# Substitutions in a nanobody against a DUF1344 protein

The nanobody covers a surface of β-strands and neighbouring loops on a DUF1344 domain-containing protein from *Pseudaminobacter manganicus*. Every structure and outcome here is computed, and nothing has been measured.

Target sequence: MVMSIPVSADTAEGTIRQIDLEALTMTLSDGRTYKLPGEINLDGLSVGMAVIVAYEEAGGENRITDMVFLDD

Starting nanobody: QVQLQESGGGLVQAGGSLRLSCAASGNIIYINDMGWYRQAPGKEREFVAGIRGGSTDYADSVKGRFTISRDNAKNTVYLQMNSLKPEDTAVYYCAASNIVFRREYWGQGTQVTVSS

Modelled complex:
């Protein structure tokens, strides 16, 4: 099945504290840095947004696989 | 929540081409896994094509004829269908998995009919 959810997927919730466009990373209010997908639409991201991310740890990076915003 | 809306289906002659679109909307910034399934009358829904990050995968029956791609600025995935055959006739469904919500999402489907 193509659309299976991985058992080992991790999530994090926070507000965006910093976006580094050259490194393609962002830092959340949890103090951690996450690697943004290369194909992400950066126009939808702003410092101060409340988000939840799903990520995979690979090669010393927390690579984002899914991201949603919290709107309220 | 996530909504998926397919478009681009229709009637086409064998050997022709169609491009299907699936737009994702809701409180999404990025969805890693999206894909296409199809269901012909009297048959089970079958996988057609999927895209996960930058990786693509295809059912054997469509390899070389169909291409999946995405436009992340619009949260939209496409299925370019070339060299269509009558056996490609089906309702085509867009699907997405969202790990944050731990759910699979499906569109309502779009009919593709290939006449000989």
């Amino acid at each position: 099945m193509v659309m299976s959810i991985p058992v080992s997927a991790d999530t994090a919730e926070g507000t965006i504290r910093q976006i580094d466009l050259e490194a393609l990373t962002m830092t959340l209010s949890d103090g951690r840095t996450y690697k943004l997908p290369g194909e992400i639409n950066l126009d939808g991201l702003s410092v101060g947004m409340a988000v939840i991310v799903a990520y995979e740890e690979a090669g010393g990076e927390n690579r984002i696989t899914d991201m949603v915003f919290l709107d309220d | 929540q996530v909504q998926l809306q397919e478009s681009g289906g229709g009637l086409v002659q064998a050997g022709g081409s169609l491009r299907l679109s699936c737009a994702a909307s809701g409180n999404i910034i990025y969805i890693n896994d999206m894909g296409w399934y199809r269901q012909a009358p009297g048959k089970e829904r079958e996988f057609v094509a999927g895209i996960r990050g930058g990786s693509t995968d295809y059912a054997d029956s469509v390899k070389g004829r169909f291409t999946i791609s995405r436009d992340n600025a619009k949260n939209t995935v496409y299925l370019q269908m070339n060299s269509l055959k009558p056996e490609d006739t089906a309702v085509y469904y867009c699907a997405a998995s969202n790990i944050v919500f731990r759910r699979e999402y499906w569109g309502q489907g779009t009919q593709v009919t290939v006449s000989s």

Numbering runs sequentially along each chain, without an antibody scheme. All substitutions are in the binder, and each candidate is built on and compared with the best design so far.

## Candidate 1

Binder Y30 in CDR1 lies against target P37, E39, I40 and T65 and hydrogen-bonds to E39, while F101 in CDR3 touches target V68. With Y to T at position 30 and F to R at position 101, does predicted binding go down?

Yes, sharply, and no reliable pose emerges. Losing aromatic packing is a plausible cause, though neither substitution can be singled out.

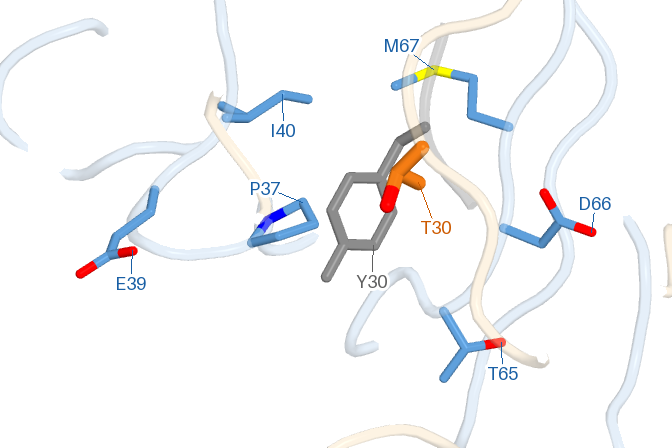
Y to T at position 30 near target P37, E39, I40 and T65, with the old side chain gray, the new one orange and target residues blue. Dashes in these pictures mark polar contacts in a single prediction; only those that persist from model to model count as bonds in the text.

## Candidate 2

Binder N32 in CDR1 rests on target T65, and their backbones hydrogen-bond. What verdict describes the predicted effect of N to R at position 32?

Improvement, and a large one. R32 keeps both contacts and adds a salt bridge to target E56, probably the main gain. Binder A95 also meets target M3. R32 is carried forward.

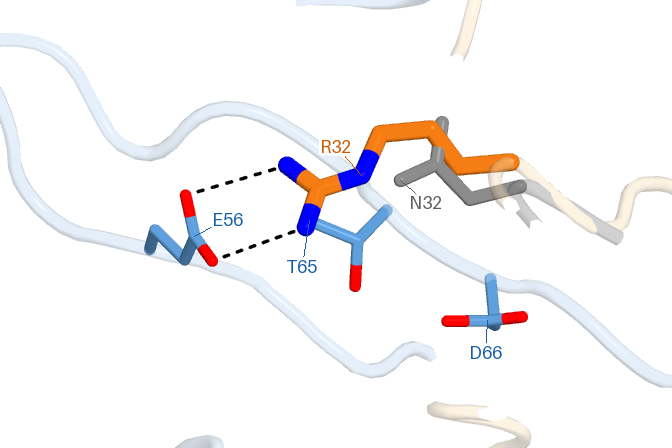
N to R at position 32, with target E56, T65 and D66.

## Candidate 3

Binder R32 contacts target E56 and T65. Does R to H at position 32 make a weaker predicted binder?

Yes, much weaker. H32 holds T65 and adds a backbone hydrogen bond to target D66, but the salt bridge disappears. Histidine is likely too short and too seldom charged to replace arginine.

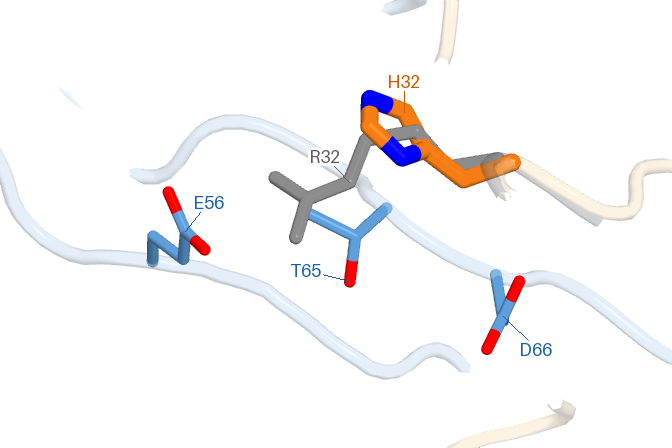
R to H at position 32, with target E56, T65 and D66.

## Candidate 4

Binder D33 in CDR1 currently has no stable target contact. Following D to F at position 33, how does predicted binding compare?

It is far worse. F33 reaches target M3, so an added hydrophobic contact is no guarantee of a gain. The contacts do not explain the loss.

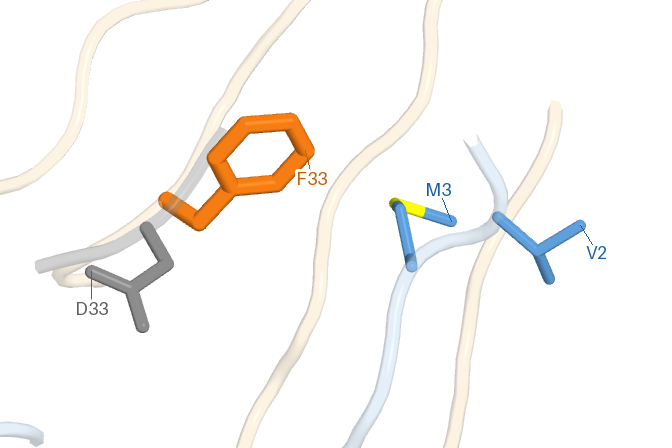
D to F at position 33, with target V2 and M3.

## Candidate 5

Binder I99 in CDR3 now only grazes target D66. Is the predicted effect of I to D at position 99 positive, negative or null?

Positive. D99 touches target A9 and D66, hydrogen-bonds to T65 and uses its backbone to bond to D66. These gains apparently outweigh the nearby like charges of E56 and D66 and the loss of binder A95's contact with M3. D99 is kept.

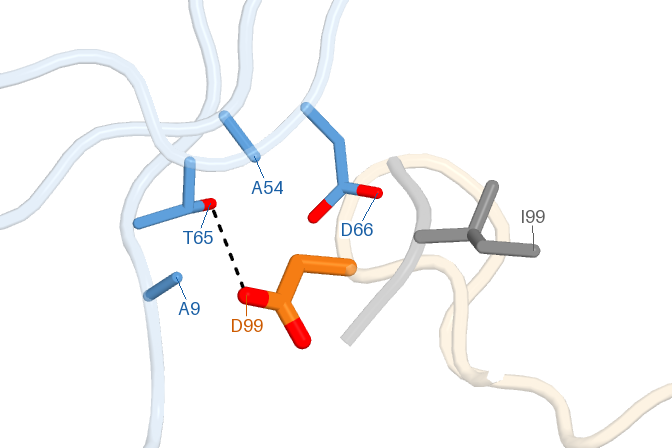
I to D at position 99, with target A9, A54, T65 and D66.

## Candidate 6

Binder R52 in CDR2 brushes target M3, and V100 in CDR3 sits against target I52, V53, A54, D66 and V68. With R to G at position 52 and V to E at position 100, does predicted binding drop?

Yes, steeply. The pose moves, E100 touches only target T11 and A54, and binder D99 loses A9 and T65. A charge probably suits valine's largely hydrophobic patch poorly, although the glycine may contribute.

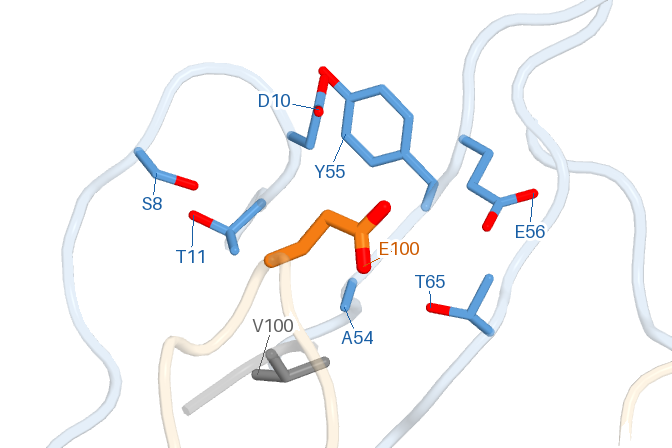
V to E at position 100 in an overlay, with target T11, A54 and E56.

## Candidate 7

Binder D99 contacts target A9, T65 and D66. What change in predicted binding follows D to R at position 99?

None, or nearly so. R99 touches target P6, A9 and D66 and forms a salt bridge with E56, but gives up aspartate's hydrogen bonds. The trade seems even, and D99 stays.

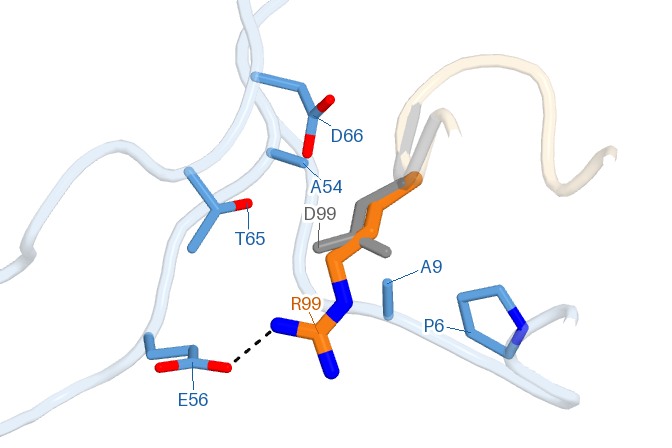
D to R at position 99, with target P6, A9, E56 and D66.

## Candidate 8

In CDR1, binder I29 nestles against target L45, M67, V68 and F69, while I31 skims T65 and D66. Do I to L at position 29 and I to N at position 31 weaken predicted binding?

Yes, greatly, leaving no trustworthy pose. The hydrophobic patch may need isoleucine's branching, or I31 may support the loop. This pair cannot separate those explanations.

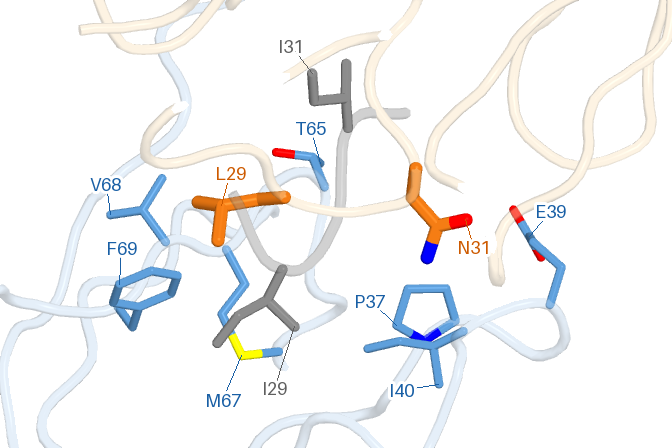
I to L at position 29 and I to N at position 31 in an overlay, with target I40, T65, M67, V68 and F69.

## Candidate 9

Binder R32 still contacts target E56 and T65. With D99 now present, how does R to H at position 32 compare in predicted binding?

It is worse. H32 again keeps T65 and bonds to D66 through its backbone, while binder D99 stops packing against D66. The missing E56 salt bridge remains the likely cause.

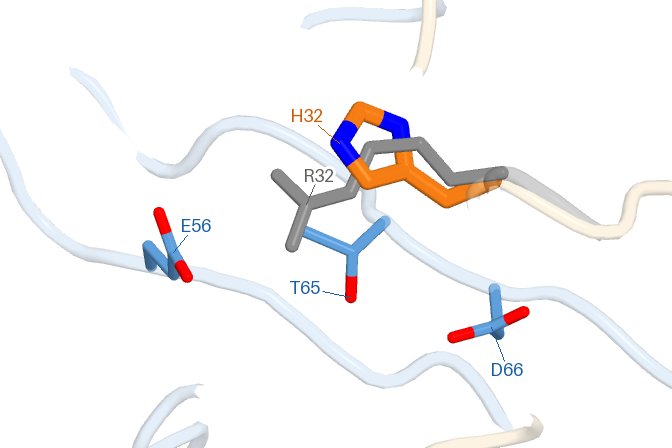
R to H at position 32, with target E56, T65 and D66.

## Candidate 10

Binder M34 in CDR1 has no consistent target contact, and N98 in CDR3 leans on target D66. Is the predicted effect of M to W at position 34 with N to L at position 98 positive, negative or null?

Positive. W34 makes no steady contact either, and L98 only grazes D66. Binder V100 gains a backbone hydrogen bond to D66 but loses V68, and D99 packs less against D66. CDR3 may settle more favorably, though neither substitution can take the credit alone. Both are carried forward.

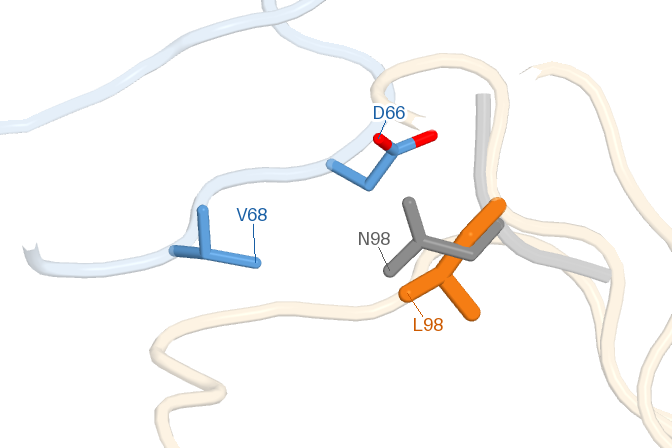
N to L at position 98, with target D66 and V68.

## Candidate 11

Binder I31 lightly touches target T65 and D66. With I to F at position 31, does predicted binding fall?

Yes, heavily, and the pose becomes uncertain. Such light contacts do not explain this, but isoleucine may help shape CDR1 in a way that a bulky ring cannot.

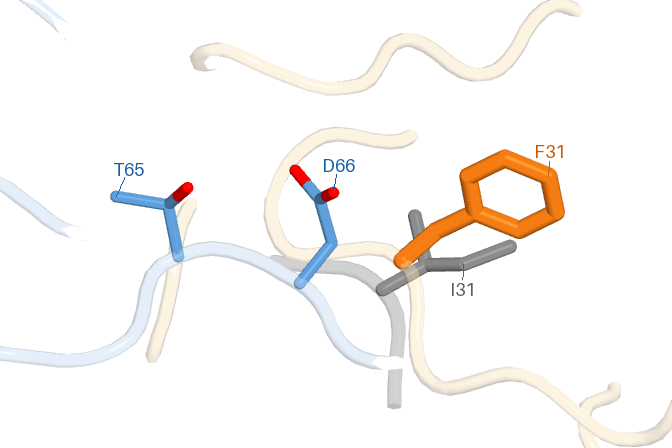
I to F at position 31 in an overlay, with target T65 and D66.

## Candidate 12

Binder I29 lies on the target's hydrophobic patch, and G53 in CDR2 brushes target E39. What word sums up predicted binding after I to T at position 29 and G to F at position 53?

Decline, a severe one, with no dependable pose. Threonine keeps the branching but offers less hydrophobic surface, and phenylalanine may crowd glycine's place. Either could be responsible.

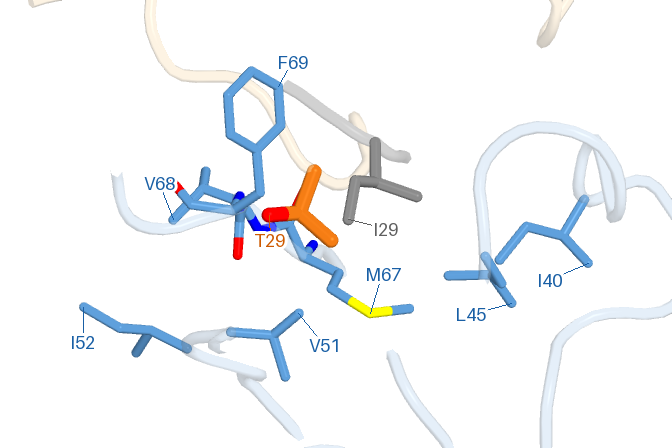
I to T at position 29 in an overlay, with target L45, M67, V68 and F69.

## Candidate 13

Binder S97 in CDR3 skims target M3 and D66. Does S to N at position 97 make a weaker predicted binder?

No, it is essentially unchanged. N97 only grazes target S4 and D66, suggesting that this position contributes little. S97 stays.

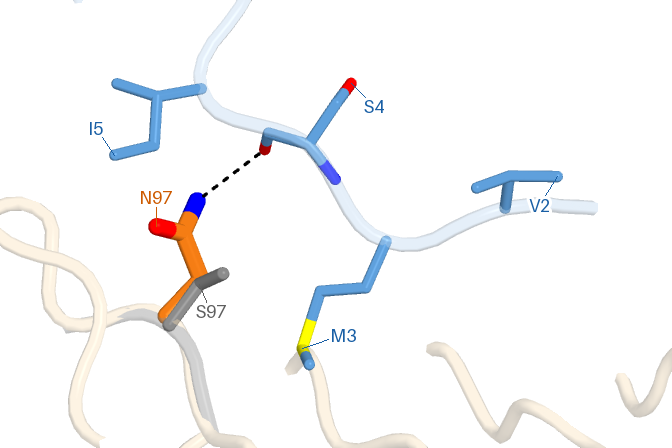
S to N at position 97, with target M3 and S4.

## Candidate 14

Binder R32 pairs with target E56 and lies along T65. Following R to I at position 32, how does predicted binding compare?

It is far worse. The pose changes and I32 has no stable target contact. Isoleucine cannot form the salt bridge, and its branching may also disturb the backbone pairing with T65.

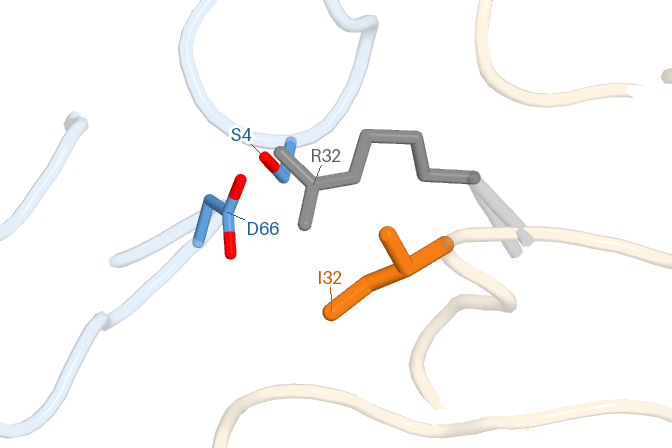
R to I at position 32 in an overlay, with target S4 and D66.

## Candidate 15

Starting again from binder R32, with its contacts to target E56 and T65, is the predicted effect of R to K at position 32 positive, negative or null?

Negative. K32 holds T65 but misses E56, which pairs with binder R52 instead. Charge alone seems insufficient, so arginine's reach and forked tip probably matter.

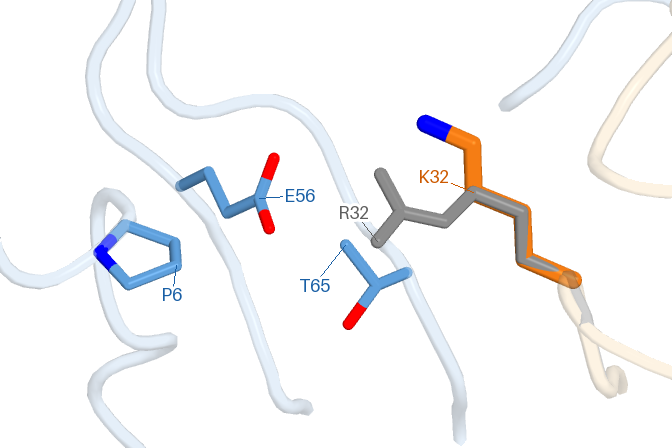
R to K at position 32, with target P6, E56 and T65.

## Candidate 16

Binder S97 brushes target M3 and D66, while D99 contacts A9, T65 and D66. With S to Y at position 97 and D to R at position 99, does predicted binding go down?

No, it holds about steady. Y97 finds no lasting contact. R99 forms a salt bridge with E56 but loses the hydrogen bond to T65, and binder V100 regains V68. These changes appear to balance, and neither substitution is kept.

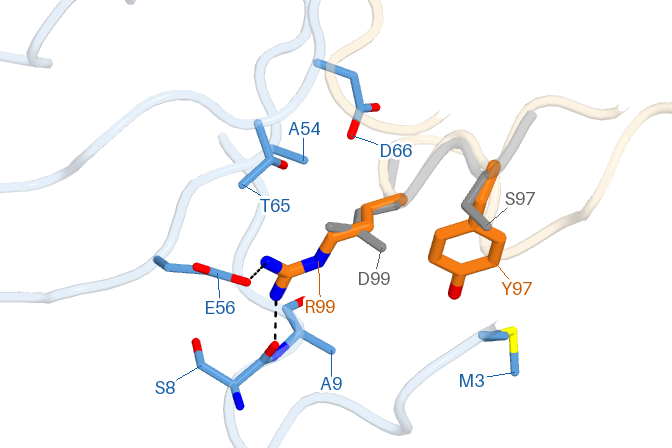
S to Y at position 97 and D to R at position 99, with target M3, A9, E56, T65 and D66.

## Candidate 17

Binder I51 in CDR2 makes no regular target contact. What change in predicted binding follows I to Y at position 51?

None to speak of. Binder V100 picks up target V68, but Y51 itself has no steady contact, which likely explains the tolerance. I51 stays.

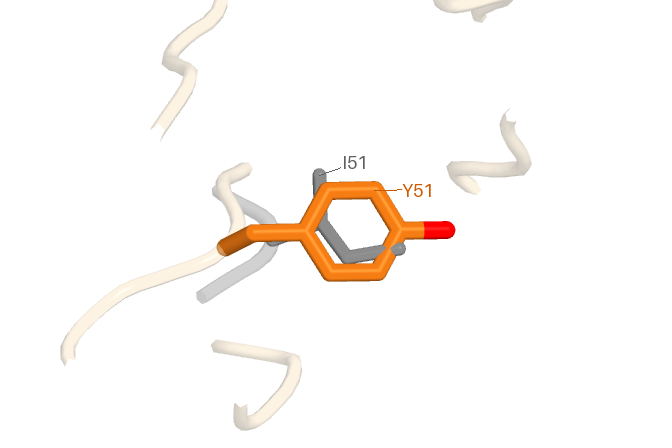
I to Y at position 51, with no target residue close enough to be drawn.

## What this target wants

The best design overall is candidate 10, carrying R32, W34, L98 and D99. Its modelled interface is confident, and its predicted binding is far better than at the start.

Final nanobody: QVQLQESGGGLVQAGGSLRLSCAASGNIIYIRDWGWYRQAPGKEREFVAGIRGGSTDYADSVKGRFTISRDNAKNTVYLQMNSLKPEDTAVYYCAASLDVFRREYWGQGTQVTVSS

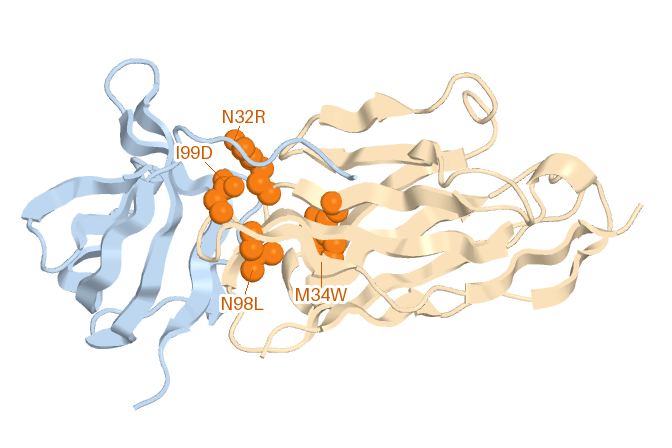
The final complex, with the target pale blue, the binder pale orange and side chains that differ from the start as orange spheres.

The predictions favor a CDR1 whose backbone pairs with target T65, M67 and F69 through binder positions 32, 29, 30 and 27. Arginine at position 32, reaching target E56, beats every alternative tried. The models also favor keeping hydrophobic I29 against target L45, M67, V68 and F69, and aromatic Y30 against P37, E39 and I40, although both were changed only in pairs.

In CDR3, they favor hydrophobic V100 on target I52, V53 and A54 and F101 on V68, again on paired evidence. Position 99 prefers a side chain capable of polar contacts, with either charge serving. W34 and L98 help as a pair, while positions 51 and 97 tolerate the changes tried. In the binder framework, R70 and N72 engage target E39, and Y37 meets M1 and V2, all untested.

The predictions argue against replacing R32, placing phenylalanine at position 31 or 33 and, less certainly, putting charges at positions 100 and 101.